Target, a putative DNA packaging protein from Paeniclostridium (possibly one domain of it): MILTLEETKKFLKVDFDDDDEDIQDCIDAAEEYLKDATGKEFTSENKRAKRYCKILVNEWYKDKGLMEEEKRKKRVRFSLQTIMTQLKYGD

Starting nanobody, numbered straight along the chain: QVQLQESGGGLVEAGGSLRLSCLGSGLFAALGSMGWFRQAPGKEREFVASISRGGRYTNYADSVKGRFTISRDNAKNTVYLQMSSLKPEDTAVYYCAGSRPFYGLVWGQGTQVTVSS

Every structure and every change in binding described here comes from a computational model that scores predicted interfaces; nothing was measured.

### L105→F

The starting design was the first incumbent. The first swap, L105→F, fell in CDR3, the third of the three loops a nanobody uses to grip its target. It was predicted to leave binding about where it was, so the incumbent stayed. The binder's L105 had rested against the target's E68, whereas F105 lay against the target's L66, a greasier partner for an aromatic ring. Elsewhere, though, the binder's R56 lost its salt bridge and packing with the target's D22, and F102 let go of L56. The new hydrophobic contact may simply have been offset by these losses.

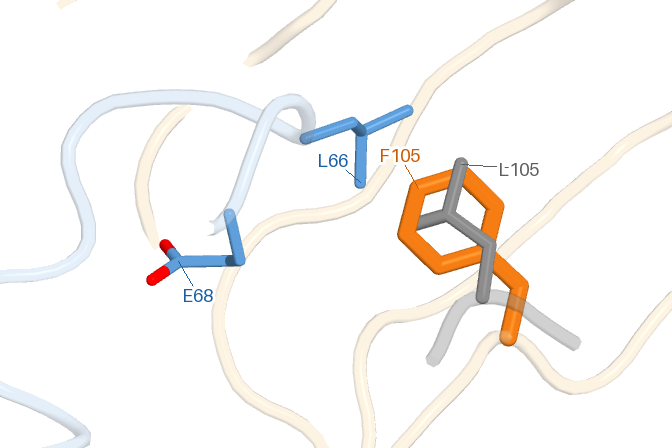
Close-up of L105→F, with the old side chain in gray, the new one in orange and the target's L66 and E68 in blue. Only one of the repeated predictions is pictured each time, with dashes for its possible hydrogen bonds; the text counts only contacts that most of the models share.

### A29→F

This swap put a phenylalanine in place of a small alanine in CDR1. The modelled interface improved, and the design became the incumbent, so F29 was carried forward. The binder's A29 had made only marginal contact with the target's A29 and W60. F29 packed against the target's A29, E32 and Y33, and the binder's F102 also gained contact with Y33. A likely reason is size and aromaticity: phenylalanine offers far more nonpolar surface than alanine, and Y33 is an aromatic neighbor for it.

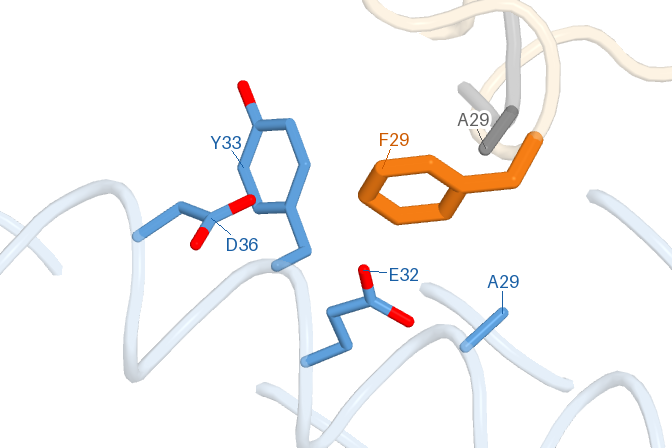
Close-up of A29→F beside the target's A29, E32, Y33 and D36.

### M34→T

The next swap, also in CDR1, replaced a long nonpolar side chain with a short polar one. No clear change in binding was predicted, and the incumbent stayed. Both M34 and T34 had only slight contact with the target's L66, so there was little at this position to win or lose. Two hydrogen bonds did appear elsewhere: one from the side chain of the binder's S33 to the backbone of the target's D63, and one from the backbone of R100 to K73. They brought no discernible benefit.

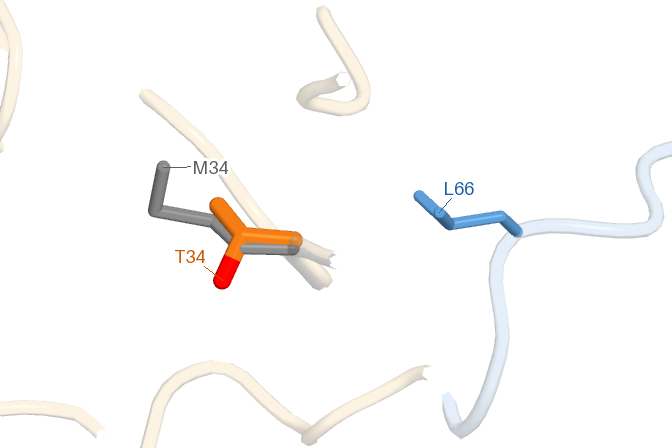
Close-up of M34→T beside the target's L66.

### S50→I

Here a small polar serine in CDR2 became a bulky, nonpolar isoleucine. The swap was computed to be unfavorable, and the incumbent kept its serine. S50 had packed on the target's L66; I50 packed on both G65 and L66, and the binder's L105 picked up L66 as well. The only listed loss was S33's packing on G65. By contacts alone this looks like a fair trade or better, so they do not explain the predicted loss.

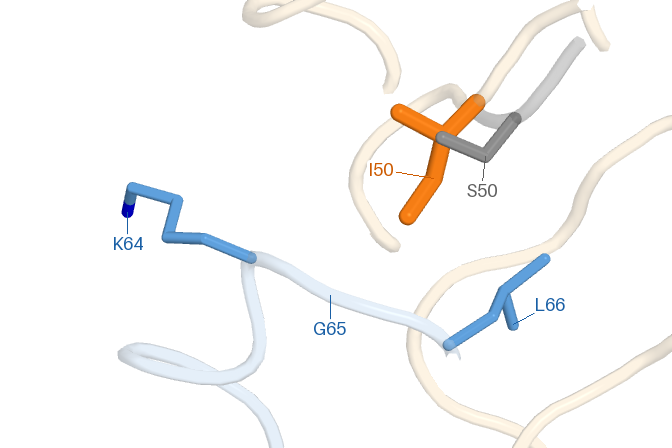
Close-up of S50→I beside the target's K64, G65 and L66.

### R53→K with Y103→F

Two swaps came together: R53→K in CDR2, which kept the positive charge, and Y103→F in CDR3, which removed a hydroxyl. The pair was predicted to weaken binding, and neither was kept. R53 had formed a salt bridge with the target's D25 while packing on W60. K53 still lay against W60, and touched C26, but the salt bridge was gone. Position 103 grazed the target's R77 before and after. The lost charge pairing is the more visible suspect, though the two swaps were never tested apart.

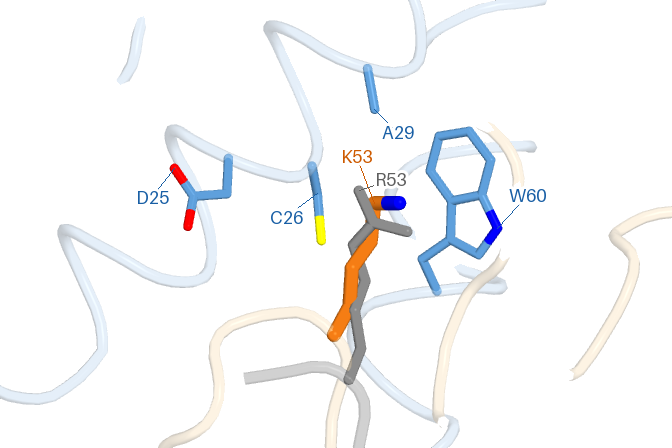
Close-up of R53→K beside the target's D25, C26, A29 and W60.

### R56→D

This swap reversed the charge at a CDR2 position, from arginine to aspartate. The modelled interface deteriorated, and R56 stayed in the incumbent. R56 had made a salt bridge with the target's D19; D56 instead set a negative charge close to that same negative residue. New contacts arose elsewhere, with the binder's L27 reaching Y33 and D36 and F102 reaching Q81, but they did not make up the difference. Repulsion between like charges, in place of attraction, is the probable cause.

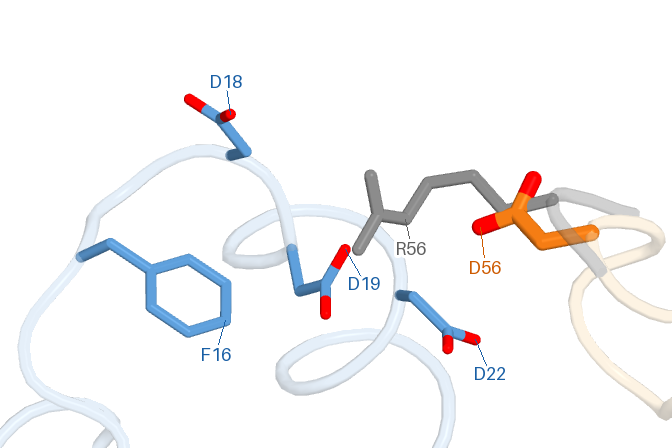
Close-up of R56→D beside the target's F16, D18, D19 and D22.

### G54→P with Y57→R

Both of these swaps were in CDR2: a glycine became proline, and a tyrosine became arginine. A large predicted loss followed, and the incumbent was unchanged. Before, G54 had skimmed the target's D22, and Y57 had packed on K64. Afterward the model could not settle on a reliable placement of the binder, so there were no new contacts to read. Arginine at 57 would bring a positive charge toward the positively charged K64, which may have hurt, but the proline could equally be responsible.

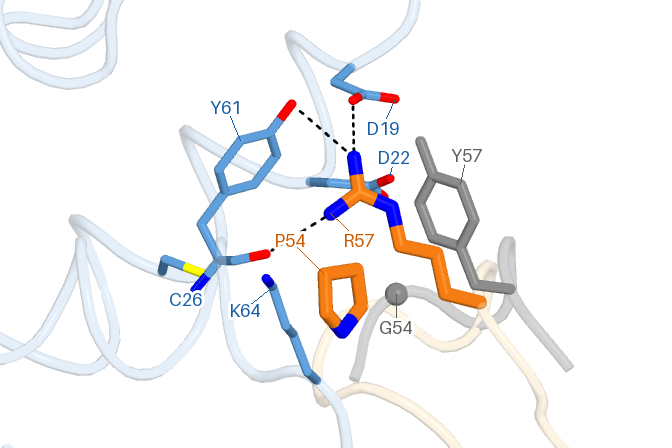
Close-up of G54→P and Y57→R beside the target's D19, D22, C26, Y61 and K64.

### G98→L with S99→A

Two neighbors in CDR3 changed at once, glycine to leucine and serine to alanine. Binding was predicted to weaken severely, and both original residues stayed. G98 had come only marginally close to the target's L66, while S99 had hydrogen-bonded to D63. The model gave no dependable arrangement for the new pair. Alanine cannot make a side-chain hydrogen bond and leucine is much bulkier than glycine, but the result does not say which mattered.

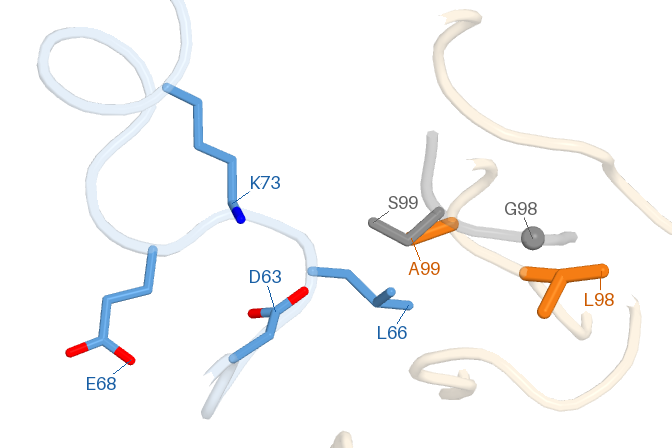
Close-up of G98→L and S99→A beside the target's D63, L66, E68 and K73.

### S99→D

This design changed S99 alone, from serine to a negatively charged aspartate. It came out level with the incumbent in the predictions, and the serine was retained. The hydrogen bond from S99 to the target's D63 gave way to two like charges sitting near each other, yet D99 also formed salt bridges with K73 and R77. The binder's L27 gained Y33, while the backbones of A30 and S33 lost their hydrogen bonds to W60 and D63. Favorable and unfavorable charge effects may roughly have canceled.

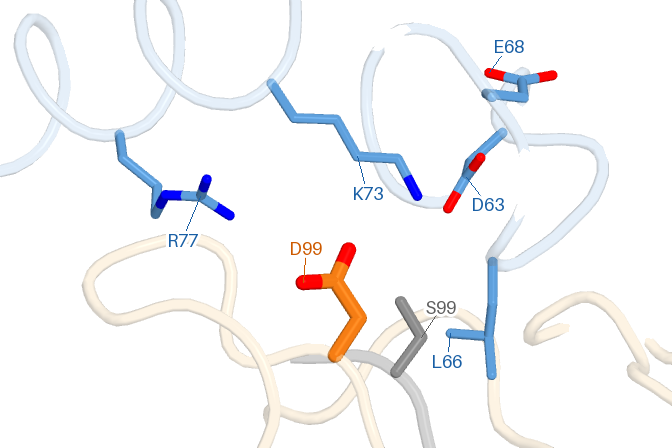
Close-up of S99→D beside the target's D63, L66, E68, K73 and R77.

### L31→H

In CDR1, a nonpolar leucine was exchanged for a polar, aromatic histidine. The result was a large predicted loss, and L31 stayed. L31 had made only faint contact with the target's W60, and with H31 no trustworthy pose emerged. So slight a contact cannot account for so large an effect, and the cause remains open.

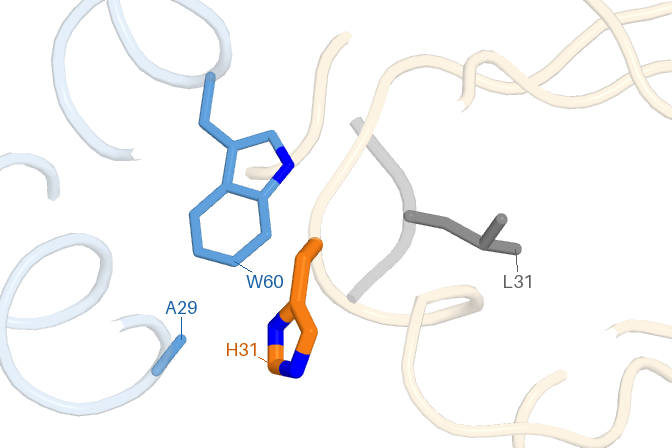
Close-up of L31→H beside the target's A29 and W60.

### S33→M with G54→H

One swap fell in CDR1, serine to methionine, and the other in CDR2, glycine to histidine. Together they were computed to be highly unfavorable, and neither was adopted. S33 had hydrogen-bonded through its side chain to the target's D63 and to the backbone of G65, and through its own backbone to D63. M33 kept only the backbone bond, while packing on D63, K64 and L66. H54, by contrast, gained packing on D22 and D25 and a hydrogen bond to D25. Losing a polar side chain beside D63 is a plausible cost, but the swaps cannot be separated.

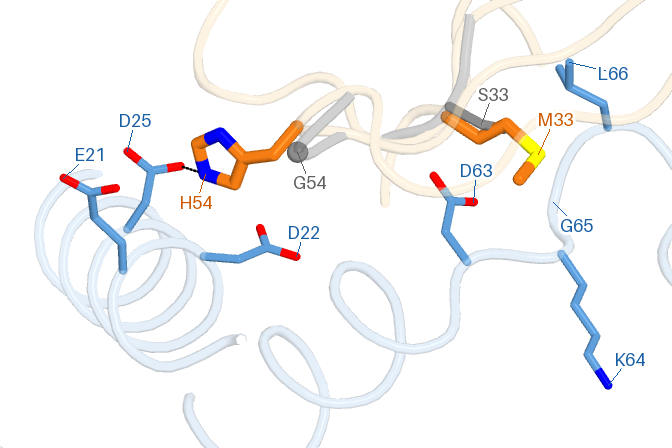
Close-up of S33→M and G54→H beside the target's E21, D22, D25, D63, K64, G65 and L66.

### R100→F

This CDR3 swap replaced a charged arginine with an aromatic phenylalanine. Binding was predicted to fall sharply, and the incumbent held. R100 had only brushed the target's K73, and the model found no convincing placement for the F100 design. The recorded contacts offer no explanation.

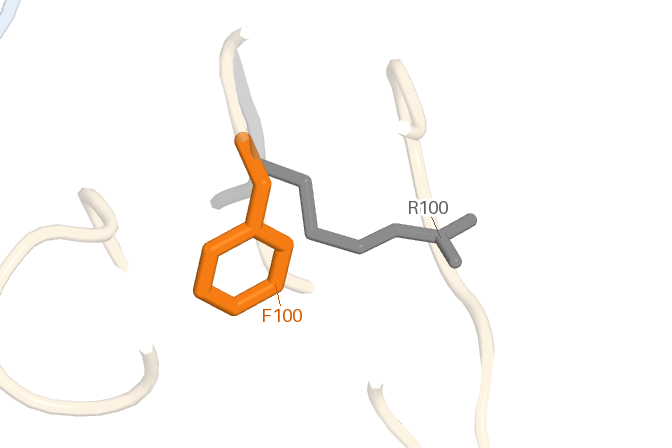
Close-up of R100→F, with no target residue near enough to be drawn.

### F29→M with Y57→E

The pair returned to two positions already seen: F29→M in CDR1 and Y57→E in CDR2. The modelled interface deteriorated, and F29 and Y57 remained. F29 had packed on the target's A29, E32 and Y33; M29 kept only E32. Y57 had packed on K64, but E57 hardly reached it, despite carrying the opposite charge. L27 gained Y33 and F102 gained Q81, without rescuing the design. Methionine's lack of an aromatic ring may have cost contact with Y33, though the pairing leaves that unproven.

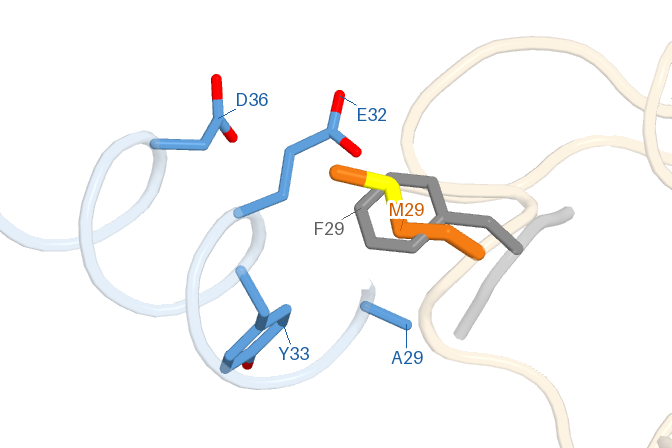
Close-up of F29→M beside the target's A29, E32, Y33 and D36.

### A30→L with G35→S

Two CDR1 swaps were combined: alanine to the larger, nonpolar leucine at 30, and glycine to serine at 35. The combination was predicted to strengthen binding, and both swaps passed into a new incumbent. A30 had packed on the target's Y33 and hydrogen-bonded through its backbone to W60. L30 kept both and added packing on W60. G35 had scarcely touched L66, and S35 made no steady contact. Some packing was lost, by S33 on G65 and by F37 and S50 on L66. Leucine's extra nonpolar surface against W60 may have helped, but the separate contribution of S35 is unknown.

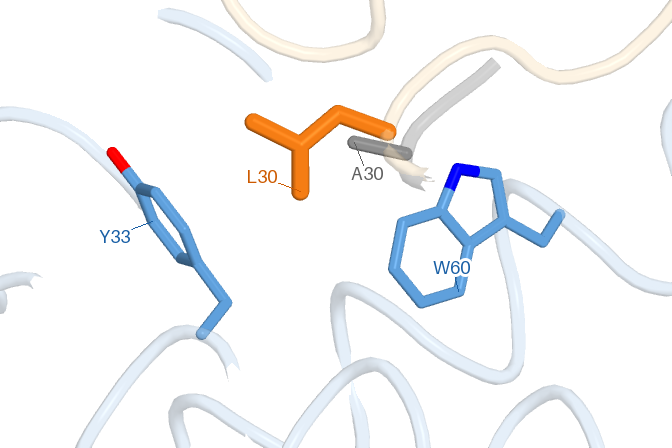
Close-up of A30→L beside the target's Y33 and W60.

### R100→L

Position 100 in CDR3 changed again, this time from arginine to leucine. This was a predicted gain, and L100 joined F29, L30 and S35 in the new incumbent. Neither R100 nor L100 held a steady contact with the target, so any benefit was indirect. Nearby, P101 gained packing on the target's E59 and W60, and the backbone of F102 gained a hydrogen bond to Q81. Against that, R56 lost packing on D18, and Y57 and S99 lost hydrogen bonds to D19 and D63. Why leucine should bring about this rearrangement is not clear from the contacts.

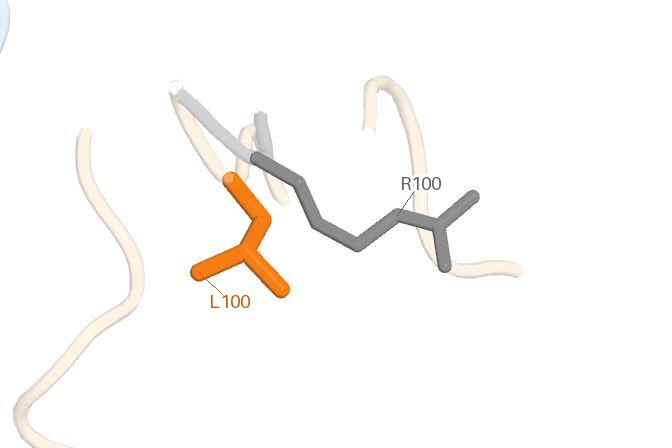
Close-up of R100→L, with no target residue near enough to be drawn.

### S33→R with P101→V

A CDR1 serine became a long, positively charged arginine, and a CDR3 proline became valine. Together they were predicted to weaken binding, and the incumbent stayed. R33 looked busy: it formed a salt bridge with the target's D63, hydrogen bonds to the backbones of D63 and K64, and packing that extended to G65. V101 kept L56 and E59 but lost W60. Meanwhile S50 lost its hydrogen bond to the backbone of G65 and its packing there, and N59 lost L66. The larger arginine may have disturbed these neighbors, but valine's share is unknown.

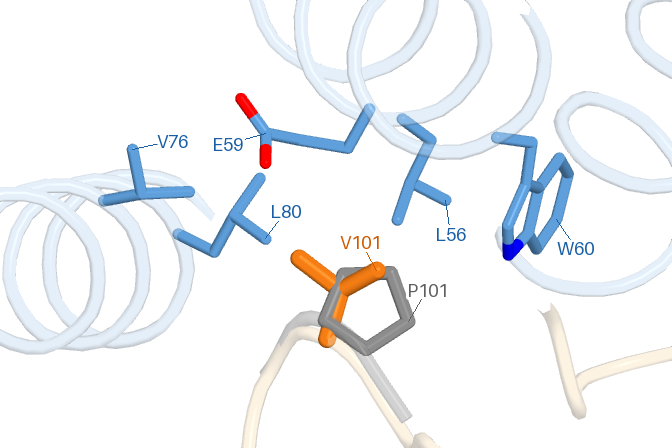
Close-up of P101→V beside the target's L56, E59, W60, V76 and L80.

### S33→N

Now S33 was swapped alone, for asparagine, another uncharged polar residue but a larger one. Even this milder swap was computed to be unfavorable, and the serine stayed. S33 had hydrogen-bonded to the target's D63 through both side chain and backbone; N33 merely packed against it. S50 again lost its hydrogen bond to the backbone of G65 and its packing on that residue. Asparagine's greater size may have upset a snug arrangement, since polarity alone did not preserve the bonds.

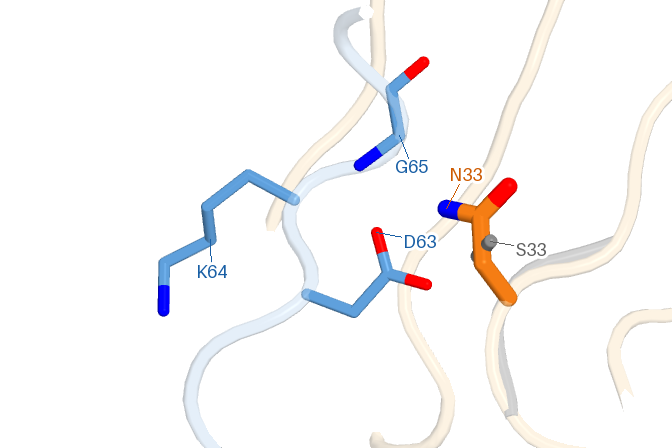
Close-up of S33→N beside the target's D63, K64 and G65.

### Y57→D

This CDR2 swap exchanged an aromatic tyrosine for a small, negatively charged aspartate. Predicted binding was essentially unchanged, and Y57 remained in the incumbent. Both residues packed on the target's K64, and with D57 in place the side chain of S50 gained a hydrogen bond to K64's backbone. Aspartate's charge is opposite to that of K64, which may have compensated for the lost aromatic surface.

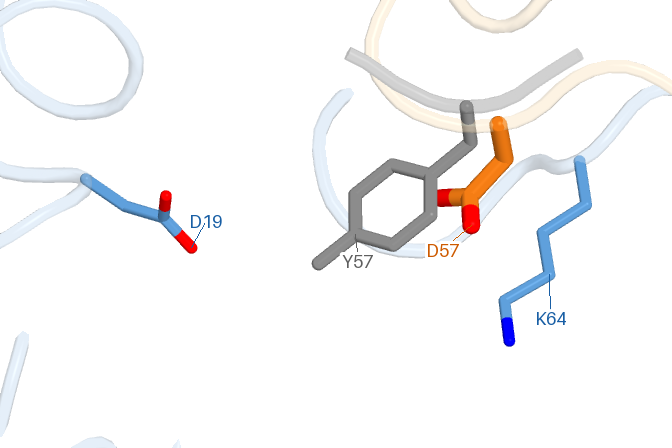
Close-up of Y57→D beside the target's D19 and K64.

### G32→S

The swap at G32, in CDR1, added only a small polar side chain. It nevertheless brought a large predicted loss, and the glycine was kept. G32 had come just within reach of the target's W60 and D63, and the model could not place the S32 design with any confidence. Glycine is the smallest residue, so there may be no room here for a side chain, but the contacts cannot confirm it.

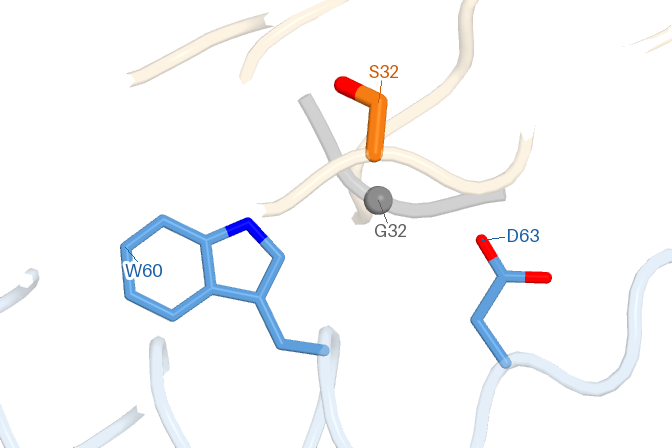
Close-up of G32→S, laid onto the earlier design's pose, beside the target's W60 and D63.

### The overall best

The best design was the one completed by R100→L. It carried four swaps relative to the start, A29→F, A30→L, G35→S and R100→L, and its predicted gain over the starting design was large.

Best design: QVQLQESGGGLVEAGGSLRLSCLGSGLFFLLGSMSWFRQAPGKEREFVASISRGGRYTNYADSVKGRFTISRDNAKNTVYLQMSSLKPEDTAVYYCAGSLPFYGLVWGQGTQVTVSS

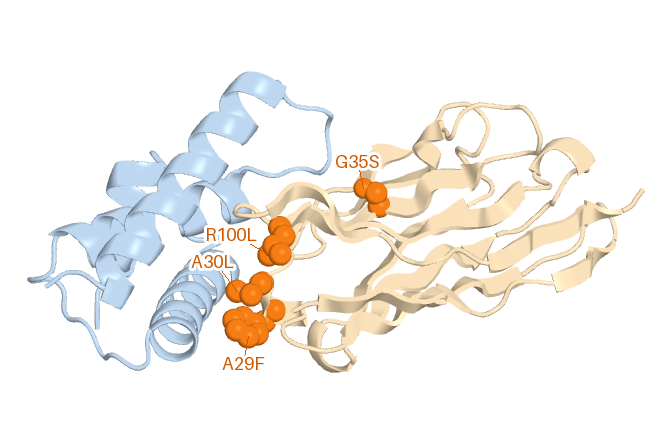
The whole final complex, with the target in pale blue, the binder in pale orange and the side chains that differ from the start as orange spheres.

### What this target wants from a binder

The predictions favor a binder that combines nonpolar bulk with well-placed positive charge. The target's Y33 and W60 form a greasy, aromatic patch that suits large nonpolar side chains from CDR1. Phenylalanine at 29 was the clearest case, and leucine at 30 looked helpful, although it arrived together with S35. In CDR3, P101 and F102 covered L56, W60, Y33 and L80. F102 was never varied, and valine at 101 was tried only alongside another swap.

The acidic residues D19 and D25 call for arginines at 56 and 53. Reversing the charge at 56 was unfavorable by itself. Lysine at 53 lost its salt bridge in a weaker design, but a second swap was present.

Around D63 and G65, small polar residues seem best. Serine at 33 outperformed asparagine directly, and arginine and methionine fared no better in pairs. Serine at 50 was preferred to isoleucine. More contacts, or even a new salt bridge, did not guarantee a better prediction.

Some positions were forgiving: 34, 99 and 105 each accepted a single swap without clear change, as did 57 with aspartate. A positive charge at 57, facing K64, is best avoided, though that rests on a paired test. Position 100 favored leucine over arginine, while phenylalanine, tried in an earlier incumbent, fared very badly. Finally, G32 and L31 are best left alone: they touched the target only lightly, yet changing either was predicted to be very costly.